Side-chain swaps in an antibody Fv modelled against an Hfx-Cass5 domain protein

The target was the integron cassette protein Hfx-Cass5 domain-containing protein from Saccharospirillum sp. MSK14-1.

Target sequence: MIVEEISKIEILENGEMYLVLSSGGKEEYHNIYREAAEVYWDRERKAFKAPTPRKWSHVDWYKHIVSVAASGLRLSLQVSDNTIWVNVPEPTKSEILGLIK

Starting Fv, with heavy (HC) and light (LC) chains each numbered sequentially: VH: EVQLVESGAEVKKPGASVKVSCKASGYIFLPYYMHWVRQAPGQRLEWMGWIDIEDDETKYSQKFQDRVTITRDTSASTAYMELSSLRSEDTAIYYCARSPRKRDEEDGEIYPGPLDYWGQGTLVTVSS VL: QSALTQPASVSGSPGQSITISCTGTSSDIGDGNYVSWFQQHPGKAPKLMLYDDDYRPSGVSSRFSGSKSGNTASLTISGLQAEDEADYYCSSITSSQKVVFGGGTKLTVL

Predicted starting complex, target first:
Amino acid sequence: MIVEEISKIEILENGEMYLVLSSGGKEEYHNIYREAAEVYWDRERKAFKAPTPRKWSHVDWYKHIVSVAASGLRLSLQVSDNTIWVNVPEPTKSEILGLIK
Amino acid sequence: EVQLVESGAEVKKPGASVKVSCKASGYIFLPYYMHWVRQAPGQRLEWMGWIDIEDDETKYSQKFQDRVTITRDTSASTAYMELSSLRSEDTAIYYCARSPRKRDEEDGEIYPGPLDYWGQGTLVTVSS
Amino acid sequence: QSALTQPASVSGSPGQSITISCTGTSSDIGDGNYVSWFQQHPGKAPKLMLYDDDYRPSGVSSRFSGSKSGNTASLTISGLQAEDEADYYCSSITSSQKVVFGGGTKLTVL
């Protein structure tokens, strides 16, 4: 399993969520779309991307991305003390951090 | 690891109904379709229908649309297939199979992806 | 109803290559509809071998390959082995977002 640090978690005005990788990622991360329901790799943002939530929360989408990156790409996505949080409500941030311990 | 575990074998009389369950584990249930596919002894695979777990939308094969109902219970991570007015030719193994919700890159349409994981199958026998 | 057309059987000797065809219409194969292939051994559930016409899931041997041209998809198995003896089904997602299977092909390895 390859460790990938998340440098930024950003929620855009339209509700899409991006998990940006410190490393800038690799070309092969594009293949996540084959393994993941509605998760894509954005080459320009160097991030895994989830759609605007419908019935799921942003926390649910975070769990989904982490799970599929592990099973589909063999990546361990990790939030760190260096992770920047952009437009992420405090309850959402707290819940995500609670998943990490 | 992804697992789909179906309910046990059933013996039914003509005219009855059967309801088969499919319990999912090892993945997040909502962003997937669940399909039902049957196979009569020595015969080919027949698609019966799917349910979009997130929005409860269904599509059915024209052959089965009058007799099949596919449902789900998101709190139990379980999908169901009910087939009514059973006949002897409904004797078959009934499989559940999941597929991811996919989005077409060009037009943004949502559609089912490949049937990537299957249940073990449930034998339903219809005899007098 | 609509089903994709497959040969009923094919055979080959160990080490040979064989190809199984799957023919449909423009509404189920030819208009960018994705084809999957399944292997089924007796008494077992089908196993996904290929999807998106030619993509192999993790754990599927590179001896299995796929292609599509017009309204016909093909599964090719190279270096045939005894364990390849099984039933093979193609499937596609139709323009109406329903699933259609082929009639199945019995592969015999002699």
């Amino acid at each position: 399993m390859i460790v990938e640090e998340i440098s930024k978690i950003e929620i855009l005005e339209n509700g899409e969520m991006y998990l940006v990788l410190s490393s800038g990622g690799k070309e092969e991360y594009h293949n996540i779309y084959r393994e993941a329901a509605e998760v894509y790799w954005d080459r320009e943002r160097k991030a895994f991307k989830a759609p605007t939530p419908r019935k799921w929360s942003h926390v649910d989408w975070y769990k989904h991305i982490v799970s599929v990156a592990a099973s589909g790409l063999r990546l361990s996505l990790q939030v760190s003390d260096n992770t920047i949080w952009v437009n992420v409500p405090e309850p959402t941030k707290s819940e995500i951090l609670g998943l990490i311990k | 690891e992804v697992q789909l575990v179906e309910s046990g074998a059933e013996v039914k009389k003509p005219g009855a109904s059967v309801k088969v369950s499919c319990k999912a584990s090892g993945y997040i249930f909502l962003p997937y379709y669940m399909h039902w596919v049957r196979q009569a002894p020595g015969q080919r695979l027949e698609w019966m229908g799917w349910i979009d777990i997130e929005d409860d939308e269904t599509k059915y094969s024209q052959k089965f649309q009058d007799r099949v109902t596919i449902t789900r219970d998101t709190s139990a991570s379980t999908a169901y297939m009910e087939l009514s007015s059973l006949r002897s030719e409904d004797t078959a193994i009934y499989y559940c199979a999941r597929s991811p919700r996919k989005r077409d890159e060009e037009d943004g349409e949502i559609y089912p992806g490949p049937l990537d994981y299957w249940g073990q199958g449930t034998l339903v026998t219809v005899s007098s | 109803q609509s089903a994709l057309t497959q040969p009923a059987s094919v055979s080959g000797s160990p080490g040979q290559s064989i190809t199984i065809s799957c023919t449909g219409t423009s509404s189920d194969i030819g208009d960018g509809n994705y084809v999957s292939w399944f292997q089924q051994h007796p008494g077992k559930a089908p196993k996904l071998m290929l999807y998106d016409d030619d993509y192999r899931p993790s754990g599927v041997s590179s001896r299995f390959s796929g292609s599509k041209s017009g309204n016909t998809a093909s599964l090719t198995i190279s270096g045939l082995q005894a364990e390849d003896e099984a039933d093979y089904y193609c499937s596609s997602i139709t323009s109406s977002q329903k699933v259609v299977f082929g009639g199945g092909t019995k592969l015999t390895v002699l």

All structures and outcomes came from computational prediction, and none from an assay.

Candidate 1. HC Leu30Thr, in CDR-H1, lowered the in silico affinity relative to the incumbent, which was the starting design. The swap replaced a hydrophobic side chain with a smaller, more polar one. Neither Fv could be placed reliably on the target, so contacts did not explain the decline.

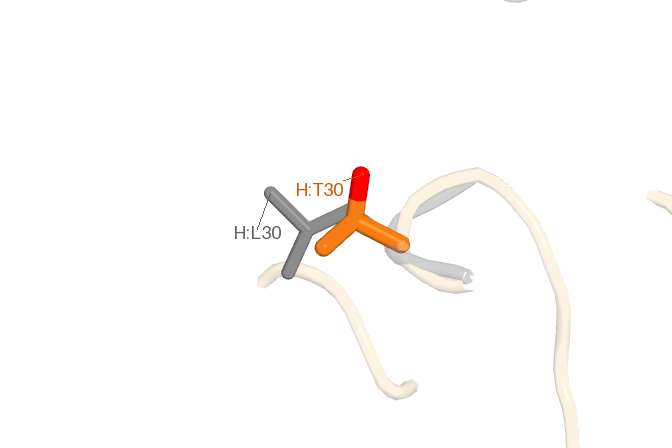
HC Leu30Thr, with the old binder laid onto the new pose, the old side chain gray and the new one orange; target residues, otherwise blue, were too distant to draw. These views use one predicted model apiece and draw its polar contacts as dashes; the text follows the consensus of the predictions, so the two can differ.

Candidate 2. With HC Ile28Ser in CDR-H1 and HC Arg103His in CDR-H3, the modelled complex seemed more loosely bound. One swap removed hydrophobic bulk and the other most of a positive charge. The pose remained uncertain, and the two effects could not be separated.

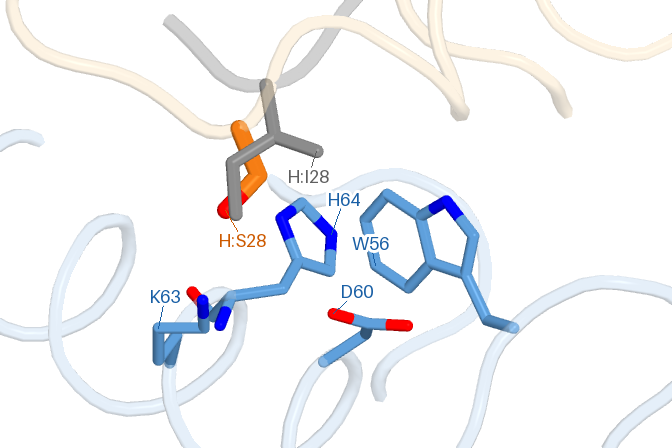
HC Ile28Ser, with target Trp56, Asp60, Lys63 and His64.

Candidate 3. LC Asp52Gln, in CDR-L2, was predicted to make the Fv a looser partner for the target. A short acidic side chain became a longer neutral amide. The charge may have been useful, although no dependable pose was available to show a partner for it.

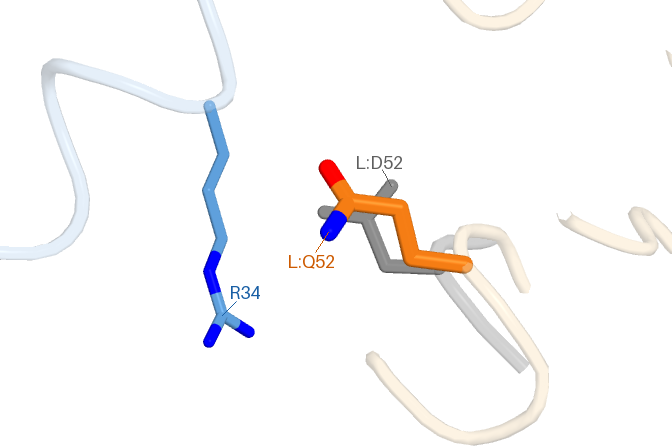
LC Asp52Gln and target Arg34, with the old binder laid onto the new pose.

Candidate 4. Following HC Pro31Tyr in CDR-H1, the target was expected to be bound less well than by the incumbent. Tyrosine lifted proline's restraint on the backbone and added a large aromatic ring. With the binding geometry unresolved, the loss could not be traced to either change.

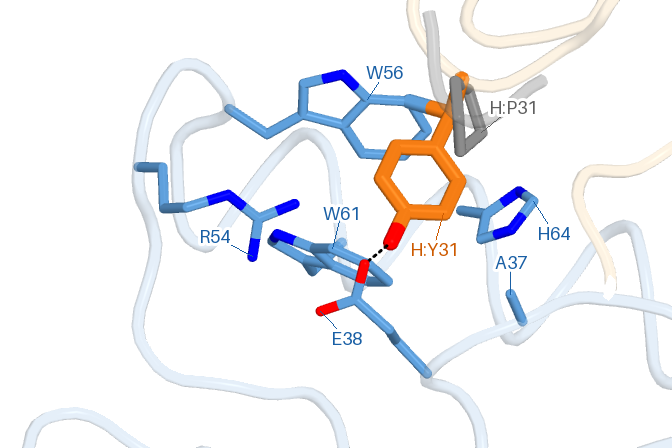
HC Pro31Tyr, with target Ala37, Glu38, Arg54, Trp56, Trp61 and His64.

Candidate 5. The computed affinity of the variant carrying HC Glu54Tyr in CDR-H2 and LC Tyr55Asp in CDR-L2 declined relative to the incumbent. The pair traded an acid for an aromatic ring on one chain and did the reverse on the other. No trustworthy pose emerged, and neither swap could be blamed individually.

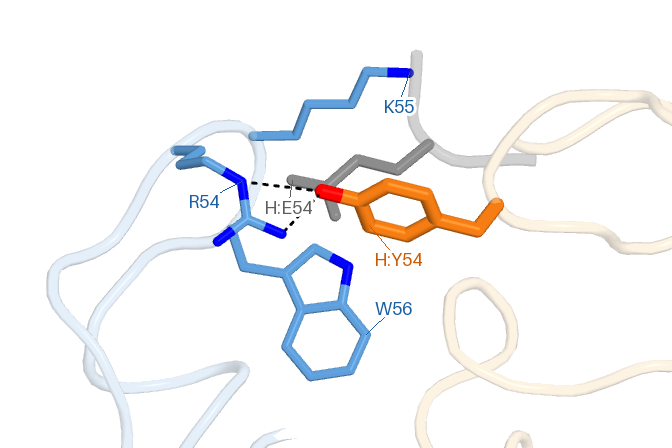
HC Glu54Tyr, with target Arg54, Lys55 and Trp56.

Candidate 6. With HC Arg101Lys in CDR-H3, the predicted complex appeared more loosely bound. Lysine kept the positive charge, which suggested that arginine's reach or its flat guanidinium group mattered. The placement was too uncertain to check this against contacts.

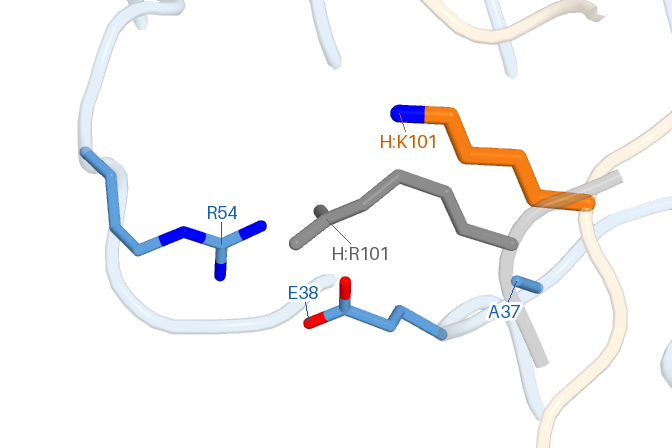
HC Arg101Lys, with target Ala37, Glu38 and Arg54.

Candidate 7. Engineering both HC Pro31Tyr and LC Asp52Gln into the Fv gave the target a looser predicted partner. Each swap had been unfavorable alone, and combining them neither reversed that nor settled the pose. The starting design remained the incumbent.

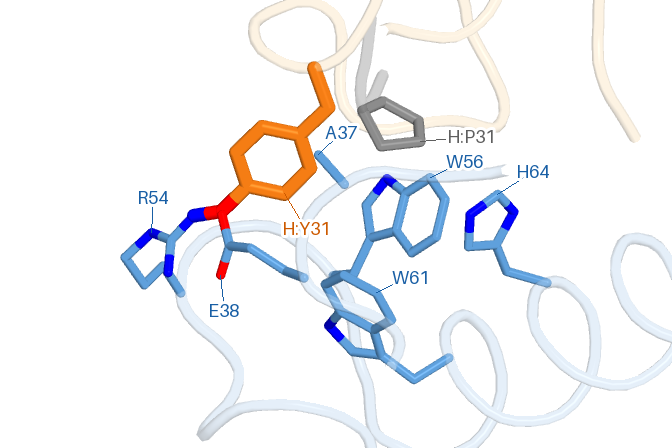
HC Pro31Tyr in the double variant, with target Ala37, Glu38, Arg54, Trp56, Trp61 and His64.

Candidate 8. After HC Glu54Trp in CDR-H2, the target was predicted to be held more weakly than by the incumbent. As in candidate 5, an aromatic residue replaced the acid, this time without a second swap. Lost charge or added bulk could have been responsible, but there were no reliable contacts to tell them apart.

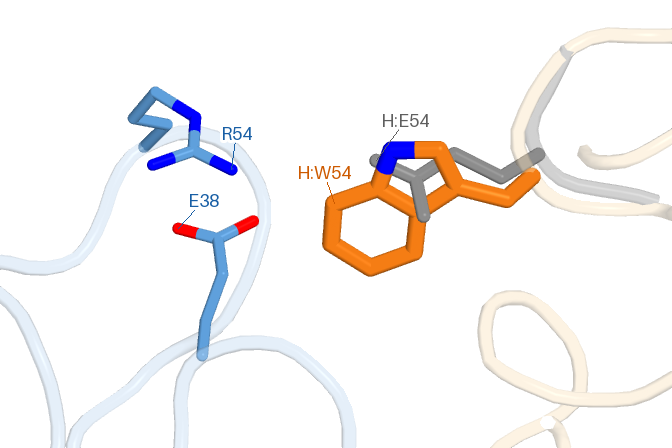
HC Glu54Trp and target Glu38 and Arg54, with the old binder laid onto the new pose.

Candidate 9. In silico, LC Pro57His in CDR-L2 improved affinity over the incumbent. The Fv now took up a defined pose, in which the histidine only grazed target Glu35. So marginal a contact hardly explained the gain, and releasing the loop from proline's constraint may also have contributed. The swap was carried forward.

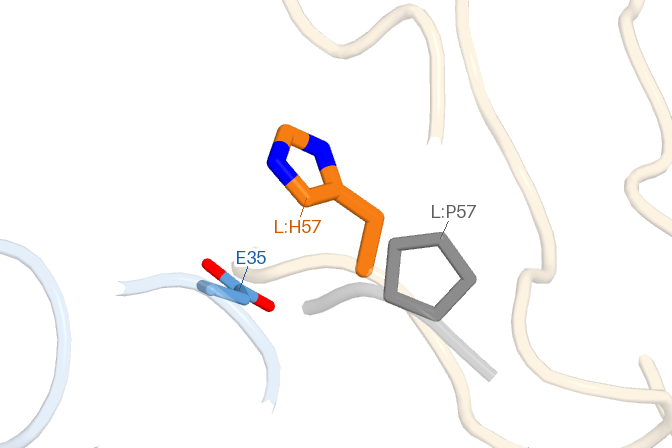
LC Pro57His, with target Glu35.

Candidate 10. With HC Pro31Leu in CDR-H1 and HC Arg103Ser in CDR-H3, the modelled complex seemed far more tightly bound. HC Pro31 had rested against target Ala37, Trp56 and His64, and leucine kept these contacts while also reaching Glu38 and Trp61. HC residue 103 merely brushed target Tyr40, whether as arginine or serine. Elsewhere, HC Ile28 gained packing against target Asp60 and Trp61, and HC Pro100 against target Glu35, while HC Tyr32 left target Ala37 and LC Tyr55 lost a hydrogen bond to target Arg34. Leucine plausibly filled this largely aromatic patch better than the small proline or the bulky tyrosine tried on the starting design, but no variant isolated its contribution. Both swaps entered the incumbent.

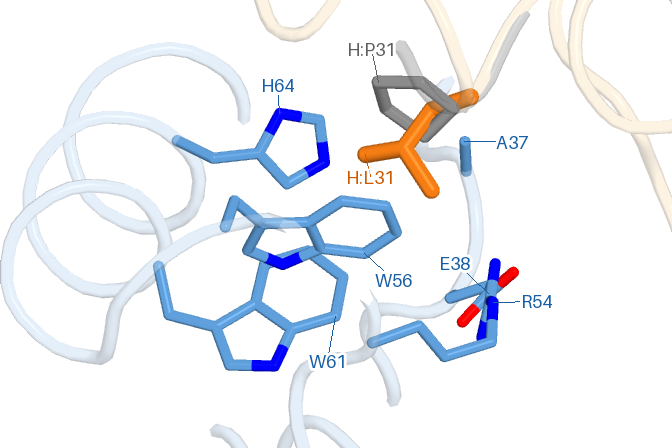
HC Pro31Leu, with target Ala37, Glu38, Arg54, Trp56, Trp61 and His64.

Candidate 11. LC Tyr51His, in the framework beside CDR-L2, was predicted to make the Fv a tighter partner. Tyrosine had lain against target Arg34 and Glu35 and hydrogen-bonded to the latter. Histidine kept the Arg34 packing and the hydrogen bond, while LC Tyr55 took over the packing against Glu35. HC Lys102 exchanged its contact with target Arg34 for a hydrogen bond to the backbone of target Tyr33, HC Tyr32 shifted from target His64 to Ala37, and HC Pro100 lost contact with target Glu35. The smaller polar ring may have let its neighbors settle more favorably. This candidate became the incumbent.

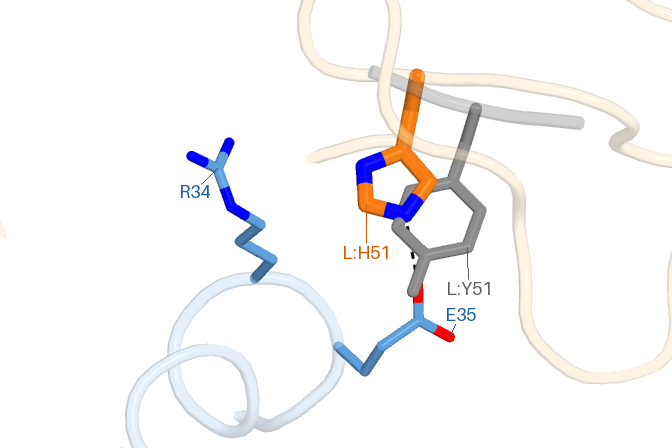
LC Tyr51His, with target Arg34 and Glu35.

Candidate 12. Following HC Lys102Phe in CDR-H3, the target was expected to be bound far less well than by the incumbent. Phenylalanine leaned on target Arg34 but could not reproduce lysine's hydrogen bond to the target Tyr33 backbone. LC His51 also lost its hydrogen bond to target Glu35, and HC Glu54 its packing against target Arg54, although HC Tyr32 regained target His64. The new packing apparently did not make up for the polar contacts.

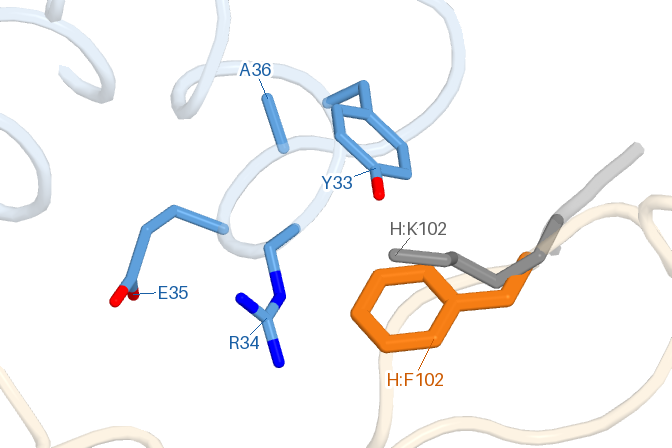
HC Lys102Phe, with target Tyr33, Arg34, Glu35 and Ala36.

Candidate 13. The computed affinity of the HC Lys102Met variant fell far below the incumbent's. Methionine lay along target Arg34, Glu35 and Ala36, but the bond to Tyr33 was again absent. HC Arg101 gained a backbone-to-backbone hydrogen bond with target Ala37 and HC Tyr32 met target His64, whereas HC Ile28, Leu30 and Leu31 lost target Trp61, Lys55 and Ala37, respectively. Because methionine resembles lysine in shape and flexibility, the missing charged amine was a likelier common cause of the two declines than aromatic bulk.

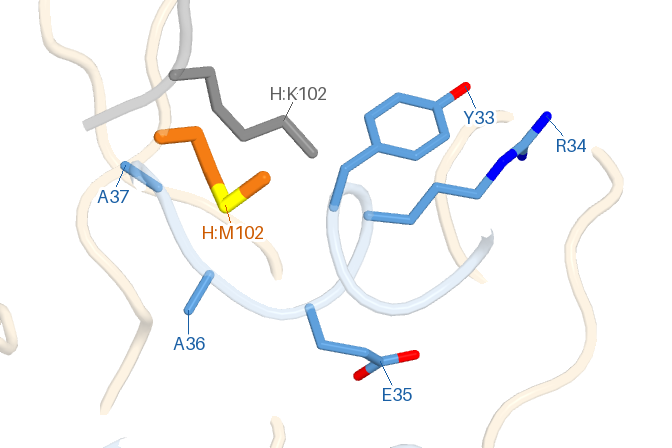
HC Lys102Met, with target Tyr33, Arg34, Glu35, Ala36 and Ala37.

Candidate 14. With HC Tyr32Asn in CDR-H1, the predicted complex appeared far more loosely bound. Tyrosine had packed against target Ala37, and with asparagine the Fv could no longer be placed reliably. The ring may have both covered that small nonpolar residue and braced its own loop, tasks for which a short amide is poorly suited.

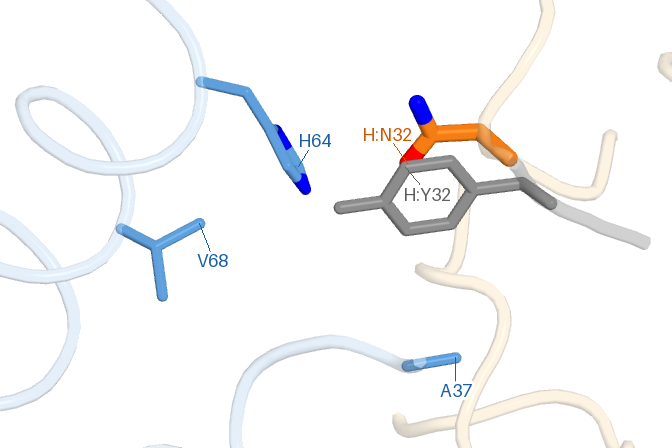
HC Tyr32Asn, with target Ala37, His64 and Val68.

Candidate 15. Introducing LC Asp52Leu into CDR-L2 gave the target a much looser partner in the model. Aspartate had formed a salt bridge with target Arg34, whereas leucine only rested against it. HC Ile28, Leu30 and Leu31 also lost target Trp61, Lys55 and Glu38, respectively. Together with the earlier glutamine swap, this suggested that the position needed a negative charge, since neither a polar nor a hydrophobic neutral residue had served.

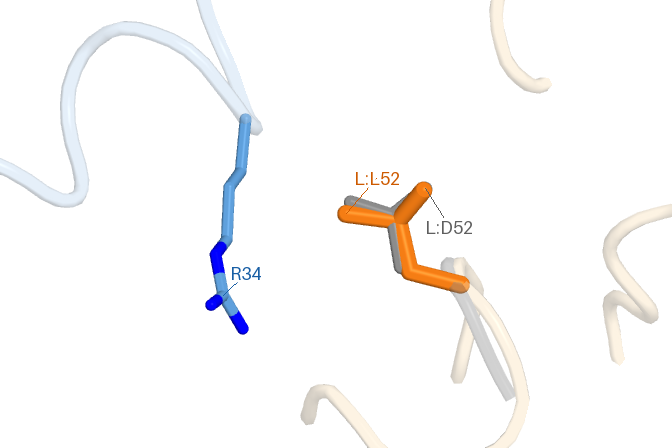
LC Asp52Leu, with target Arg34.

Candidate 16. After HC Arg101Pro in CDR-H3, the target was predicted to be held far more weakly than by the incumbent. The arginine had sat near target Arg54, a seemingly repulsive pairing, yet replacing it left no dependable pose. That contact did not explain the result. Proline may have distorted the loop, and the earlier decline with lysine hinted at a role specific to arginine.

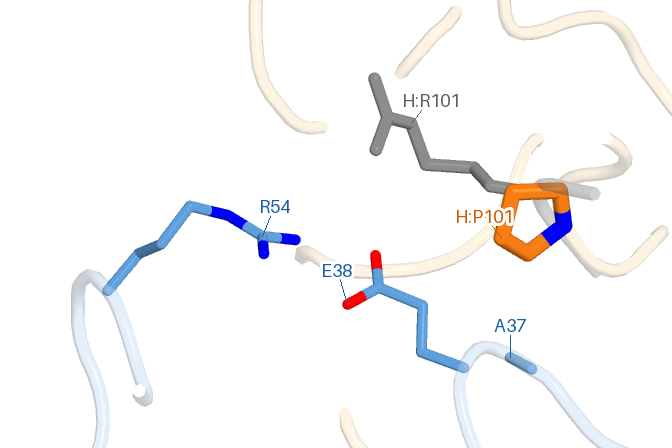
HC Arg101Pro and target Ala37, Glu38 and Arg54, with the variant laid onto the earlier design's pose.

Candidate 17. In silico, HC Arg101Phe together with HC Ser103Phe, both in CDR-H3, sharply reduced affinity relative to the incumbent. The arginine had lain near target Arg54, the serine had made no consistent contact, and the variant had no settled pose. Two aromatic rings may have crowded or reshaped the loop, although losing the arginine could have been enough.

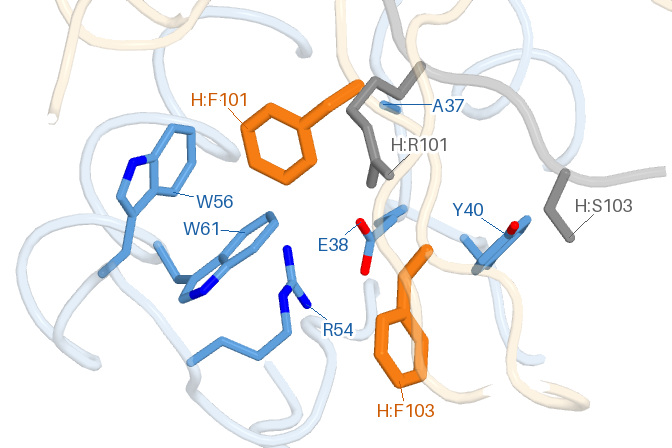
HC Arg101Phe and HC Ser103Phe, with target Ala37, Glu38, Tyr40, Arg54, Trp56 and Trp61.

Candidate 18. With LC Tyr55Glu in CDR-L2, the modelled complex seemed far more loosely bound. Tyrosine had spread across target Asn31, Arg34 and Glu35, and with glutamate the placement became uncertain. The swap probably cost a broad packing surface and brought a like charge toward target Glu35. The aspartate in candidate 5 was consistent with this reading, though it came with a second swap.

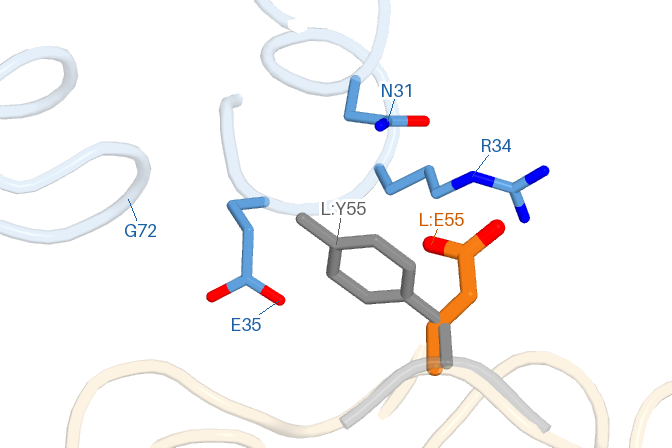
LC Tyr55Glu and target Asn31, Arg34, Glu35 and Gly72, with the variant laid onto the earlier design's pose.

The best design overall was candidate 11, which carried HC Pro31Leu, HC Arg103Ser, LC Tyr51His and LC Pro57His. It was predicted to bind far better than the starting Fv, through a confidently modelled interface.

Final sequence: VH: EVQLVESGAEVKKPGASVKVSCKASGYIFLLYYMHWVRQAPGQRLEWMGWIDIEDDETKYSQKFQDRVTITRDTSASTAYMELSSLRSEDTAIYYCARSPRKSDEEDGEIYPGPLDYWGQGTLVTVSS VL: QSALTQPASVSGSPGQSITISCTGTSSDIGDGNYVSWFQQHPGKAPKLMLHDDDYRHSGVSSRFSGSKSGNTASLTISGLQAEDEADYYCSSITSSQKVVFGGGTKLTVL

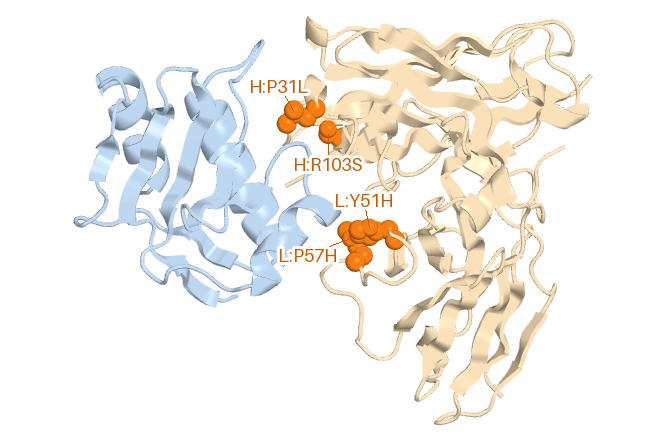
The whole final complex, with the target pale blue, the binder pale orange and the side chains that differ from the start as orange spheres.

The predictions favored a binder that covered two chemically different parts of the target. The first, around target Trp56, Trp61 and His64 and the loop residue Ala37, took mainly nonpolar side chains. HC Ile28 and Leu31 lay against the aromatic rings, HC Leu30 against target Lys55 and Trp56, and HC Tyr32 and Pro100 against target Ala37. At its edge, an acid was preferred at HC position 54, where it formed a salt bridge with target Arg54 despite lying near target Glu38.

The second part, the helical stretch around target Tyr33, Arg34 and Glu35, favored matched polar groups. These were an amine at HC Lys102 for the Tyr33 backbone, a carboxylate at LC Asp52 for Arg34, and histidines at LC positions 51 and 57, both of which hydrogen-bonded to Glu35 in the final model. The ring of LC Tyr55 covered this stretch, and LC Ser58 added a hydrogen bond to the backbone of target Ser71 and a contact with Gly72.

The predictions disfavored hydrophobic replacements for HC Lys102 or LC Asp52, even when these made new packing contacts. They also went against small polar residues at HC positions 30 and 32, tyrosine at HC position 31, a bulky aromatic at HC position 54 and an acid at LC position 55. Finally, they favored keeping HC Arg101 despite the like charge nearby, since every candidate that replaced it was predicted to bind less well.